A binder for this site on ribosomal RNA large subunit methyltransferase H, from Alphaproteobacteria, faces a chemically mixed surface. It has to cover leucine, methionine and aromatic side chains while accommodating the charged residues and exposed backbone groups among them, which are costly to bury without a polar partner. All structures here are computed, and each outcome reflects how a structure prediction model scores the mutant's interface, with nothing measured.

Target sequence: MRISIVAIGRARMGSEAKLFQYYSDKLSMWQMSLIEKEVRKQVAPNKTISAEGDLISRAISKNSFIIAMDEKGKQVTSREFAKILSRQKDIGCGEVAFLIGGADGLSPTLIKRADLVLSLGQLTWPHLMARVLLIEQIYRAQQIIMGHPYHRD

Starting minibinder, 92 residues: MKKEEFSEKTLNAIKRILREAYKKEFGLFSKVLSKEELDELLEKIKTKEDLEKFAKYVREKMIKEGFSEQILNQIDVLFLYVLFEVEEVENQ

The two are predicted to dock like this:
């Protein structure tokens, strides 16, 4: 099973990118890809979410199980998250795609299209850290599935 | 001199990041540390071992206060982020 993260915003060679790579290198169970999208031209503020949504939509494979990350999404424990990923593997899903919007979140169209809408919680982080928090949770899910003691209840 | 002590440039970066985390909307540290306690503990950080002890102390206080596993895991990511920033500052 492949895991893709489609995220608005480009992390260059900063600590966010290094930390993302740190967790990505620890994934053995799944093939991981990060797809970064950014609106290159200045658009009206009320059109940014729609323009970002179009970029994300074109990056999603047709047969992906889509998980939208949103503040108002369902909060789950790390064990529940691991079960979600394990279930998709068990039913033969080829790809799980996680969507992370920009500063103003994901478009309503993408949220309605998603198969699941999850929240990473309430902490305020630099805007590029959402993908880091997500990949840490994916790594933690791997460790739970493998029975590794990294996760402690 | 032991390699274990951070430079003043690195110490200032650590303090800046941790003070910013303290000031954020949720106020991660503010529910477990007063500002006076934060300032005192930050001034004691000189080595990587001191930073790790600080992280452990904060985490233990958050457990006592009943913070969720998601918040505790994100605190662990914060301190790892601090270590990556330290490396970047030291490498220039």

The binder engages mainly through helix 4. Its Val77 and Leu78 cover target Leu133 and Trp125, while its Leu80, Tyr81 and Phe84 lie along the target helix running from Ser15 to Tyr23. Binder Asn73, Gln74 and Glu85 form hydrogen bonds with target Arg140, the Leu120 backbone and Ser15, respectively. From helix 1, binder Leu28 meets target Leu123.

Each mutant is made from and compared with the baseline, the best binder so far.

## Mutant 1

Glu25Pro/Phe26Thr/Phe84Tyr is predicted to be neutral, and the starting design remains the baseline. Tyr84 keeps the phenylalanine's contacts with target Lys18 and Leu19 but exchanges Tyr22 for Ser15, to which its backbone forms a hydrogen bond. In helix 1, Thr26 reaches target Gln122 and Pro25 has no lasting contact. Binder Leu80 also leaves target Tyr22 and Tyr23, so gains and losses may cancel.

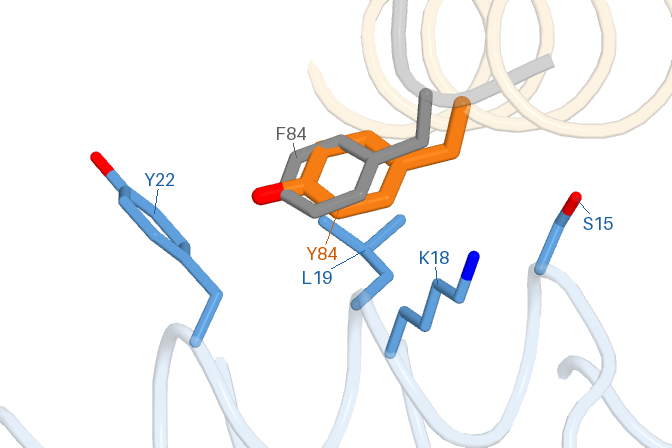
Phe84Tyr beside target Ser15, Lys18, Leu19 and Tyr22, with the old side chain gray, the new one orange and target residues blue. In every panel, a dashed line is a polar contact in that particular model; the description keeps to bonds found in a majority of the models.

## Mutant 2

Phe26Leu/Tyr81His/Glu88Asp is superior by the score and becomes the baseline. His81 occupies the tyrosine's place among target Ser15, Glu16, Leu19 and Met129 and adds a hydrogen bond to Ser15. Whereas Glu88 only grazes the target, Asp88 forms a salt bridge with target Lys18 and a hydrogen bond to the Ser15 backbone. Position 26 stays off the interface.

Elsewhere, binder Ile71 gains contact with target Leu123, and binder Gln74 bonds to target Trp125. A compact polar ring plausibly suits the mixed surroundings of position 81, but its contribution cannot be separated from the others.

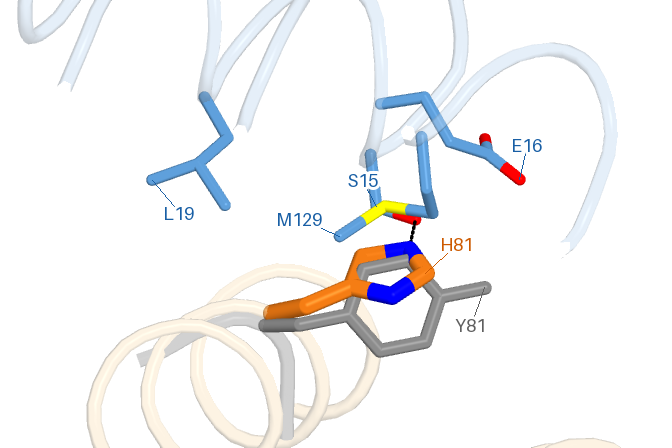
Tyr81His among target Ser15, Glu16, Leu19 and Met129.

## Mutant 3

Glu25Leu/His81Val is predicted to be strongly deleterious and is discarded. Leu25 rests on target Trp125, as the glutamate does. Val81 retains only target Met129, losing Glu16, Leu19 and the hydrogen bond to Ser15, and binder Asp88 loses its backbone partner too. Valine is short and has no polar side-chain atoms, which makes it the likelier cause.

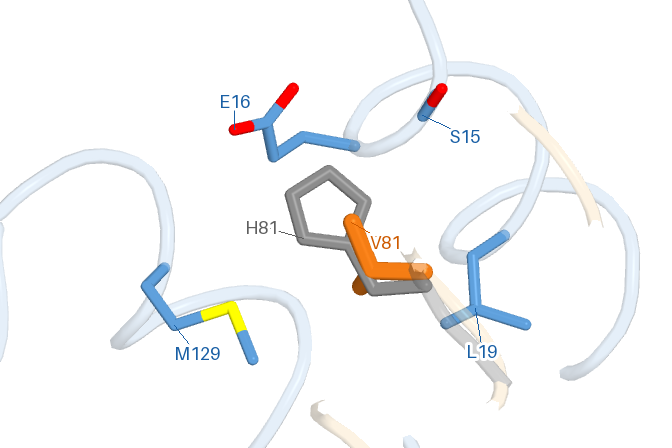
His81Val with target Ser15, Glu16, Leu19 and Met129.

## Mutant 4

By the score, Glu69Met/Gln74Val/Glu85Arg is far inferior. The model cannot place this binder reliably, so only the baseline contacts offer clues. There, Glu69 forms a hydrogen bond with target His151, Gln74 with target Trp125 and the Leu120 backbone, and Glu85 with target Ser15. Methionine and valine cannot reproduce such side-chain bonding, and arginine reverses a charge, probably disturbing polar anchors all along helix 4.

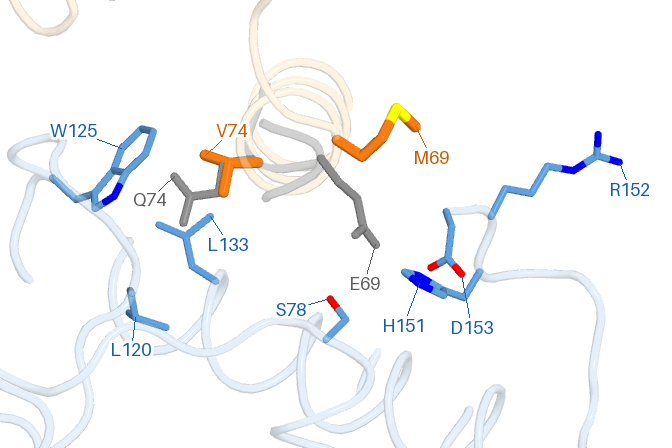
Gln74Val and Glu69Met with target residues including Leu120, Trp125, Leu133 and His151.

## Mutant 5

Glu69Lys/Asn73Leu is also far inferior by the score, and no dependable complex emerges. Lysine might be expected to relieve the repulsion between binder Glu69 and target Asp153. However, the mutations replace the hydrogen-bond partners of target His151 and Arg140, and any relief apparently fails to compensate.

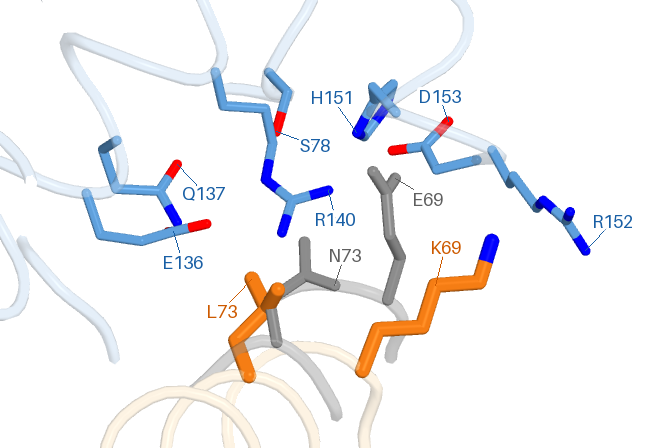
Asn73Leu and Glu69Lys with target residues including Arg140, His151 and Asp153.

## Mutant 6

Ile71Val/Asn73Val is predicted to be deleterious, leaving the baseline unchanged. Val71 still touches target Leu123, though with a smaller side chain. Val73 stays against target Arg140 but lacks the asparagine's hydrogen bond. Either reduced nonpolar coverage or the missing amide could account for the decline.

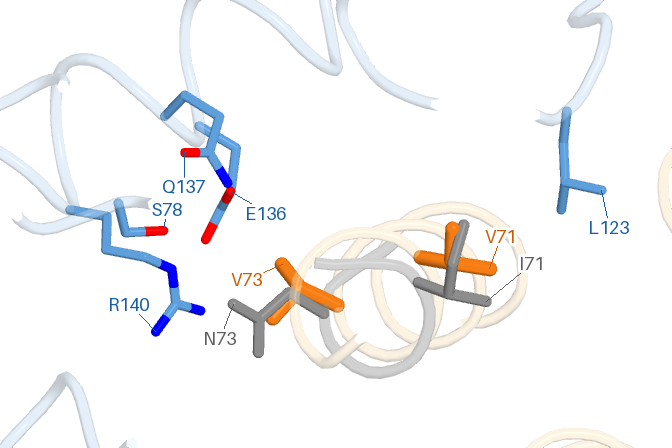
Asn73Val and Ile71Val with target residues including Leu123, Glu136 and Arg140.

## Mutant 7

Glu25Gln/Ile71Glu/His81Gln is inferior by the score and is not kept. Gln25 trades contact with target Trp125 for a hydrogen bond to the Thr124 backbone. Glu71 brings a charge near target Leu123, a less natural partner than isoleucine. Gln81 preserves the bond to target Ser15 but loses Glu16, and binder Asp88 no longer bonds to the target backbone. Several of these changes may contribute.

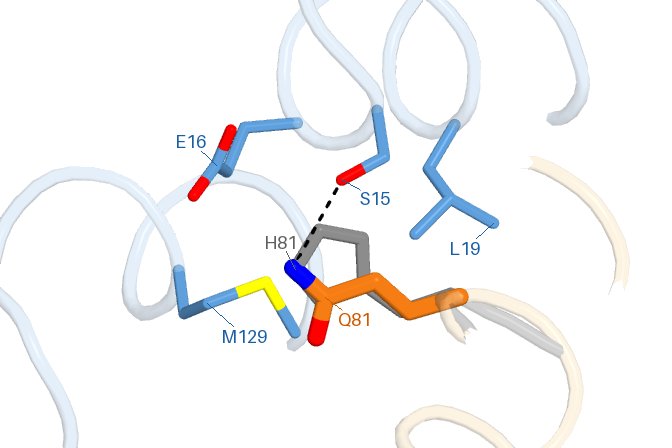
His81Gln beside target Ser15, Glu16, Leu19 and Met129.

## Mutant 8

Glu69Thr/Leu80Met/Asp88Tyr is predicted to be beneficial, and all three mutations enter the baseline. Thr69 gives up the hydrogen bond to target His151 and only skims that loop, but it removes a negative charge near target Asp153. Met80 covers target Leu19 and Tyr22 as leucine does. Tyr88 replaces the aspartate's salt bridge and hydrogen bond with packing against target Gly14 and Lys18. Less repulsion and a broad aromatic surface may together outweigh the lost polar interactions.

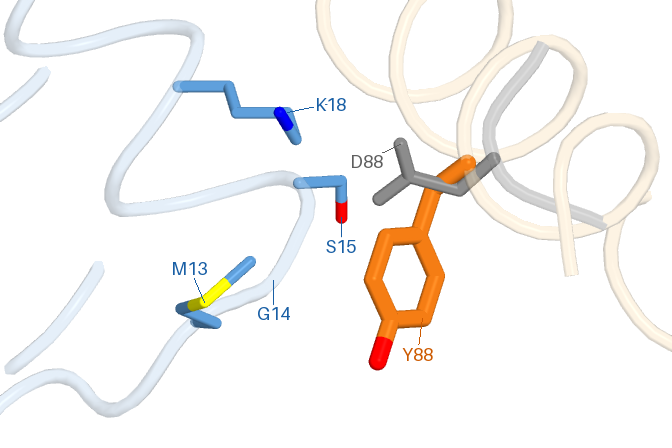
Asp88Tyr beside target Met13, Gly14, Ser15 and Lys18.

## Mutant 9

Against the new baseline, Glu25Met/Val77Tyr/His81Asn is far inferior by the score. Its binding mode is unresolved. In the baseline, Glu25 is peripheral, whereas Val77 sits centrally against target Leu133 and Glu136, where a tyrosine may not fit. The simultaneous loss of the His81 ring prevents assigning the effect to crowding alone.

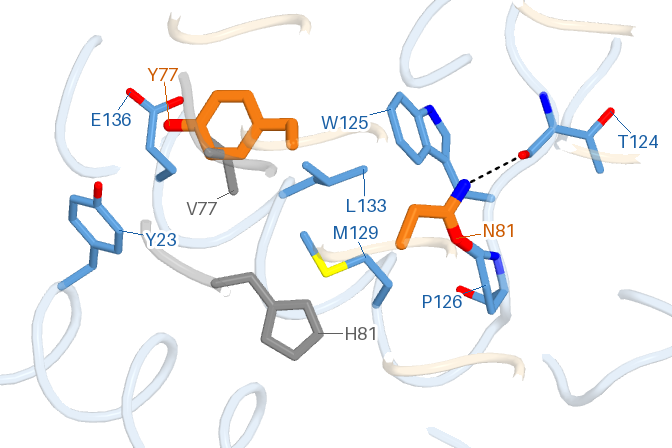
Val77Tyr and His81Asn with target residues including Trp125, Met129, Leu133 and Glu136.

## Mutant 10

A strongly deleterious effect is predicted for Gln70Phe/Met80Ile/His81Thr, which the model cannot dock with confidence. Phenylalanine adds bulk where Gln70 only brushes target Val76 and Leu120. Isoleucine and threonine branch at the beta carbon, a shape that could fit helix 4 less well, and threonine probably cannot span target Ser15, Glu16 and Met129 as histidine does.

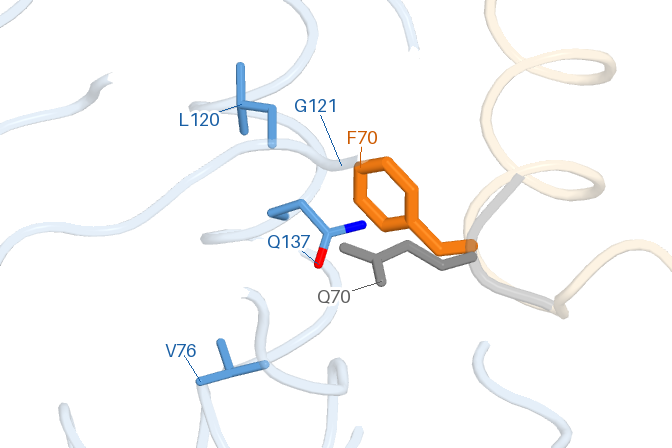
Gln70Phe, laid onto the baseline pose, with target Val76, Leu120, Gly121 and Gln137.

## Mutant 11

Glu25Arg/Leu26Met/His81Asn is far inferior by the score. The backbone of Arg25 gains a hydrogen bond to target Thr124, and position 26 remains marginal. Asn81 keeps the bond to target Ser15, adds one to the Glu16 backbone, and touches Leu19 and Met129. These contacts do not explain the decline, and they show that added hydrogen bonds need not improve a prediction.

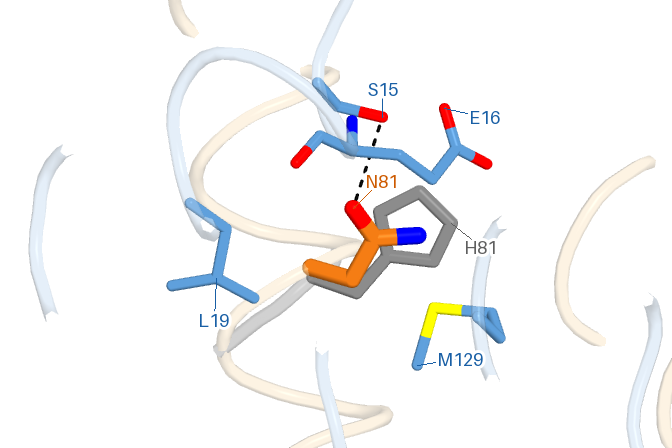
His81Asn among target Ser15, Glu16, Leu19 and Met129.

## Mutant 12

Met80Leu/His81Tyr/Tyr88Glu, which restores the starting residues at these positions, is predicted to be strongly deleterious. Leu80 holds target Leu19 but loses Tyr22. Tyr81 has the histidine's neighbors without its hydrogen bond to target Ser15. Glu88 forms a salt bridge with target Lys18 in place of aromatic packing. Neither that bridge nor a regained bond from binder Asn73 to target Arg140 compensates, which supports Met80, His81 and Tyr88 as a group.

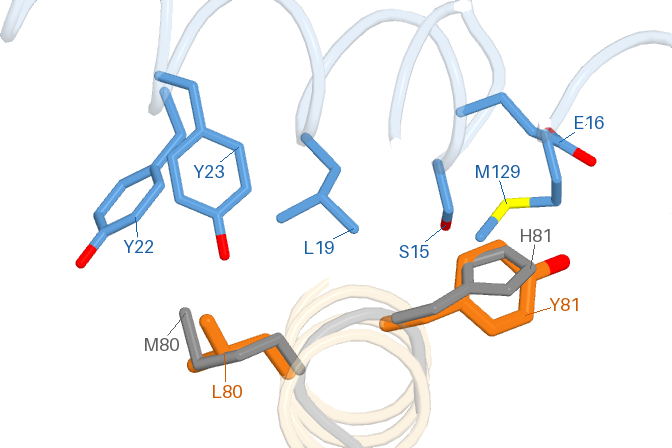
His81Tyr and Met80Leu with target residues including Ser15, Leu19, Tyr22 and Met129.

## Mutant 13

The score rates Asn73Glu/His81Arg far inferior, and the predicted placement is unreliable. Glu73 could in principle pair with target Arg140, which the asparagine contacts. Arg81, however, puts a long, charged side chain where histidine fits against target Ser15, Glu16 and Met129. Poor fit there is plausible, although either mutation could be responsible.

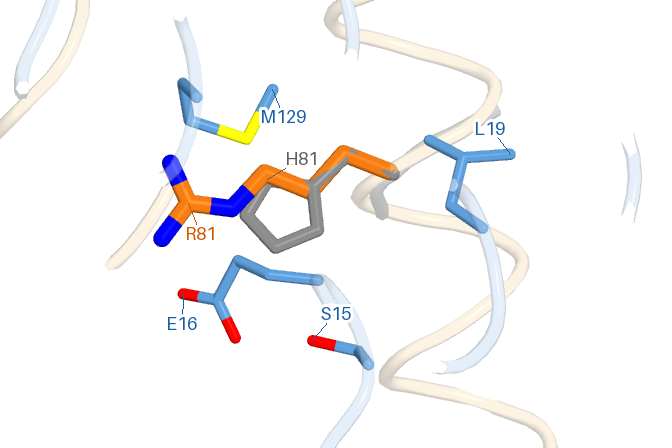
His81Arg, laid onto the baseline pose, with target Ser15, Glu16, Leu19 and Met129.

## Mutant 14

Leu26Gly/Ile71Tyr/Gln74His is predicted to be highly deleterious and yields no trustworthy complex. Baseline Gln74 bonds to the target Leu120 backbone while lying against Trp125 and Leu133, a geometry that a rigid imidazole may not match. Tyr71 also adds bulk beside target Leu123, and glycine could destabilize helix 1.

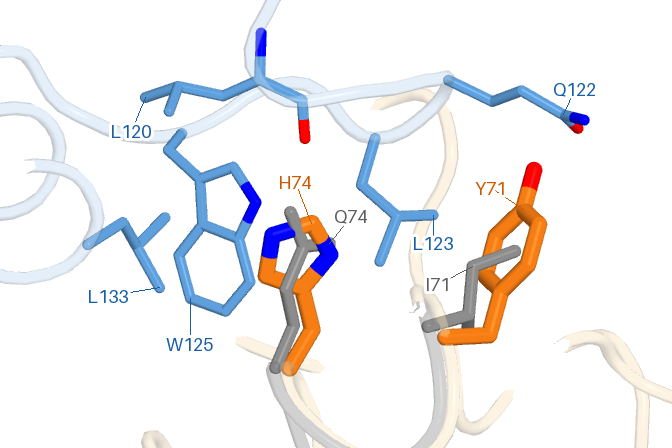
Gln74His and Ile71Tyr, laid onto the baseline pose, with target Leu120, Gln122, Leu123, Trp125 and Leu133.

## Mutant 15

Glu25Asp/Phe84Met/Glu85Gly is far inferior by the score, again without a well-defined binding mode. Glu25 has little contact to lose. Met84 removes the ring that covers target Lys18, Leu19 and Tyr22, while Gly85 removes the side chain facing target Ser15 and may loosen helix 4. The latter two mutations are therefore the more probable causes.

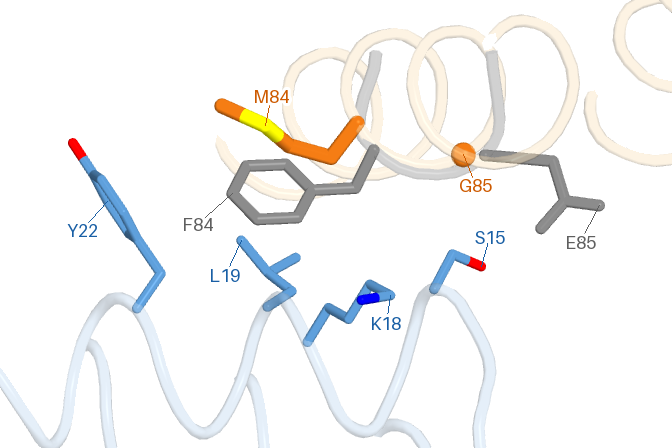
Phe84Met and Glu85Gly, laid onto the baseline pose, with target Ser15, Lys18, Leu19 and Tyr22.

## Mutant 16

Lys24Arg/Glu25Leu is superior by the score and is carried forward. Arg24 lies against target Pro126, whereas lysine makes no persistent contact. Leu25 covers target Leu123 and Trp125, on a loop that the glutamate only grazes. Helix 1 thus appears to extend the nonpolar interface. Glu25Leu also occurs in mutant 3, so the decline there more likely stems from His81Val, although the backgrounds differ.

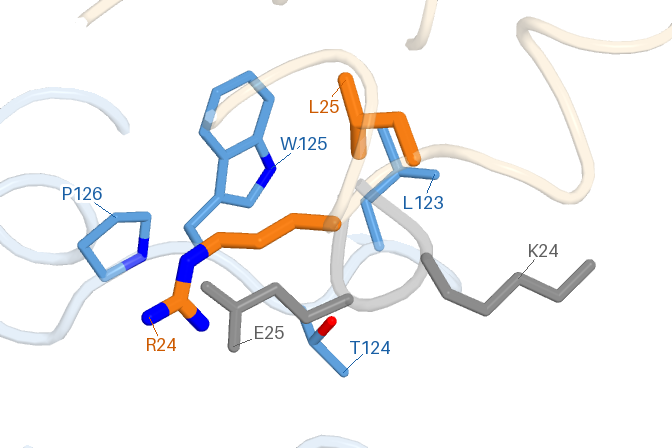
Glu25Leu and Lys24Arg, with the old binder laid onto the new pose, beside target Leu123, Thr124, Trp125 and Pro126.

## Mutant 17

Leu28Met/Glu85Leu is predicted to be strongly deleterious. Met28 keeps the contact with target Leu123. Leu85 remains against target Ser15 but loses the hydrogen bond, and binder Tyr88 loses a bond that it makes to the target Met13 backbone in this baseline. Although binder Gln74 regains its bond to target Trp125, weaker polar anchoring at the end of helix 4 is a reasonable explanation.

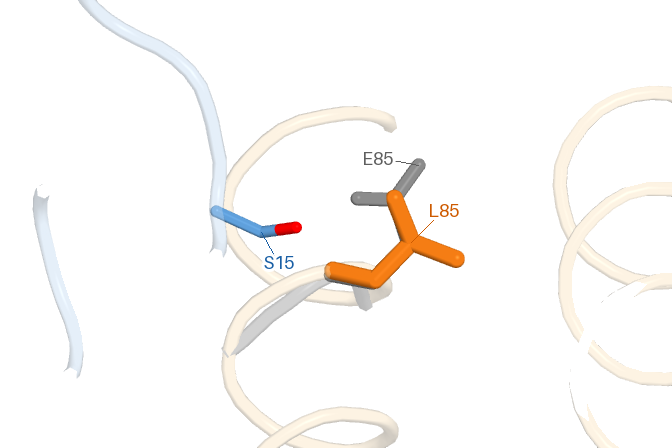
Glu85Leu beside target Ser15.

## Mutant 18

Gln70Glu/Val77Tyr/His81Gln is far inferior by the score, and its position on the target is uncertain. In this baseline Gln70 bonds to the target Leu120 backbone, and a carboxylate could not replace it as a donor. Tyr77 may crowd target Leu133 and Glu136, but, as in mutant 9, the accompanying loss of His81 confounds that reading.

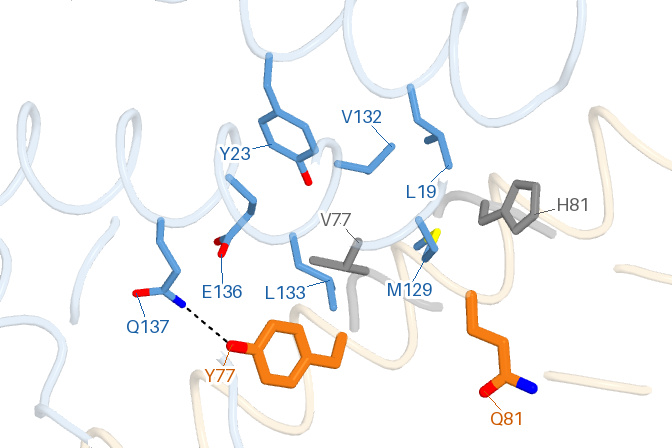
Val77Tyr and His81Gln with target residues including Leu19, Met129, Leu133 and Glu136.

## The resulting design

The best design is mutant 16, far superior to the start by the score and with a confidently predicted interface. It carries Lys24Arg/Glu25Leu/Phe26Leu/Glu69Thr/Leu80Met/Tyr81His/Glu88Tyr.

Final sequence: MKKEEFSEKTLNAIKRILREAYKRLLGLFSKVLSKEELDELLEKIKTKEDLEKFAKYVREKMIKEGFSTQILNQIDVLFMHVLFEVEYVENQ

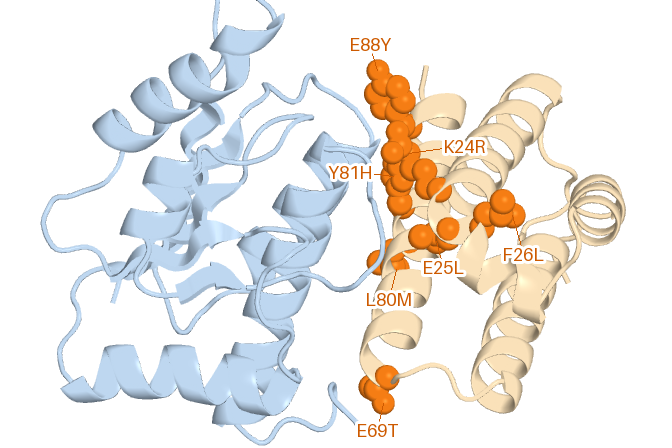
The final complex, with the target pale blue, the binder pale orange and side chains that differ from the start as orange spheres.

The predictions favor a binder helix that combines nonpolar packing with well-placed polar groups. Because every mutant combines mutations, preferences at single positions are inferences. At the center, binder Val77 and Leu78 supply aliphatic surfaces for target Leu133 and Trp125. Neutral amides flank them, with Gln70 and Gln74 bonding to the target Leu120 backbone and Asn73 lying against target Arg140.

Farther along, the favored binder residues are Met80 and an aromatic ring at 84 over target Leu19 and Tyr22, His81 and Glu85 as hydrogen-bond partners for target Ser15, and Tyr88 at target Met13 and Gly14. On helix 1, they are leucines at 25 and 28 against target Leu123, and Arg24 against target Pro126. A small, uncharged residue at binder position 69 appears to suit the vicinity of target Asp153.

The predictions argue most consistently against replacing binder His81, since every mutant that does so is inferior, even when the bond to target Ser15 survives. They also disfavor combinations that put a bulky ring at binder position 77, remove the amide at 73 or 74, or give up the glutamate at 85.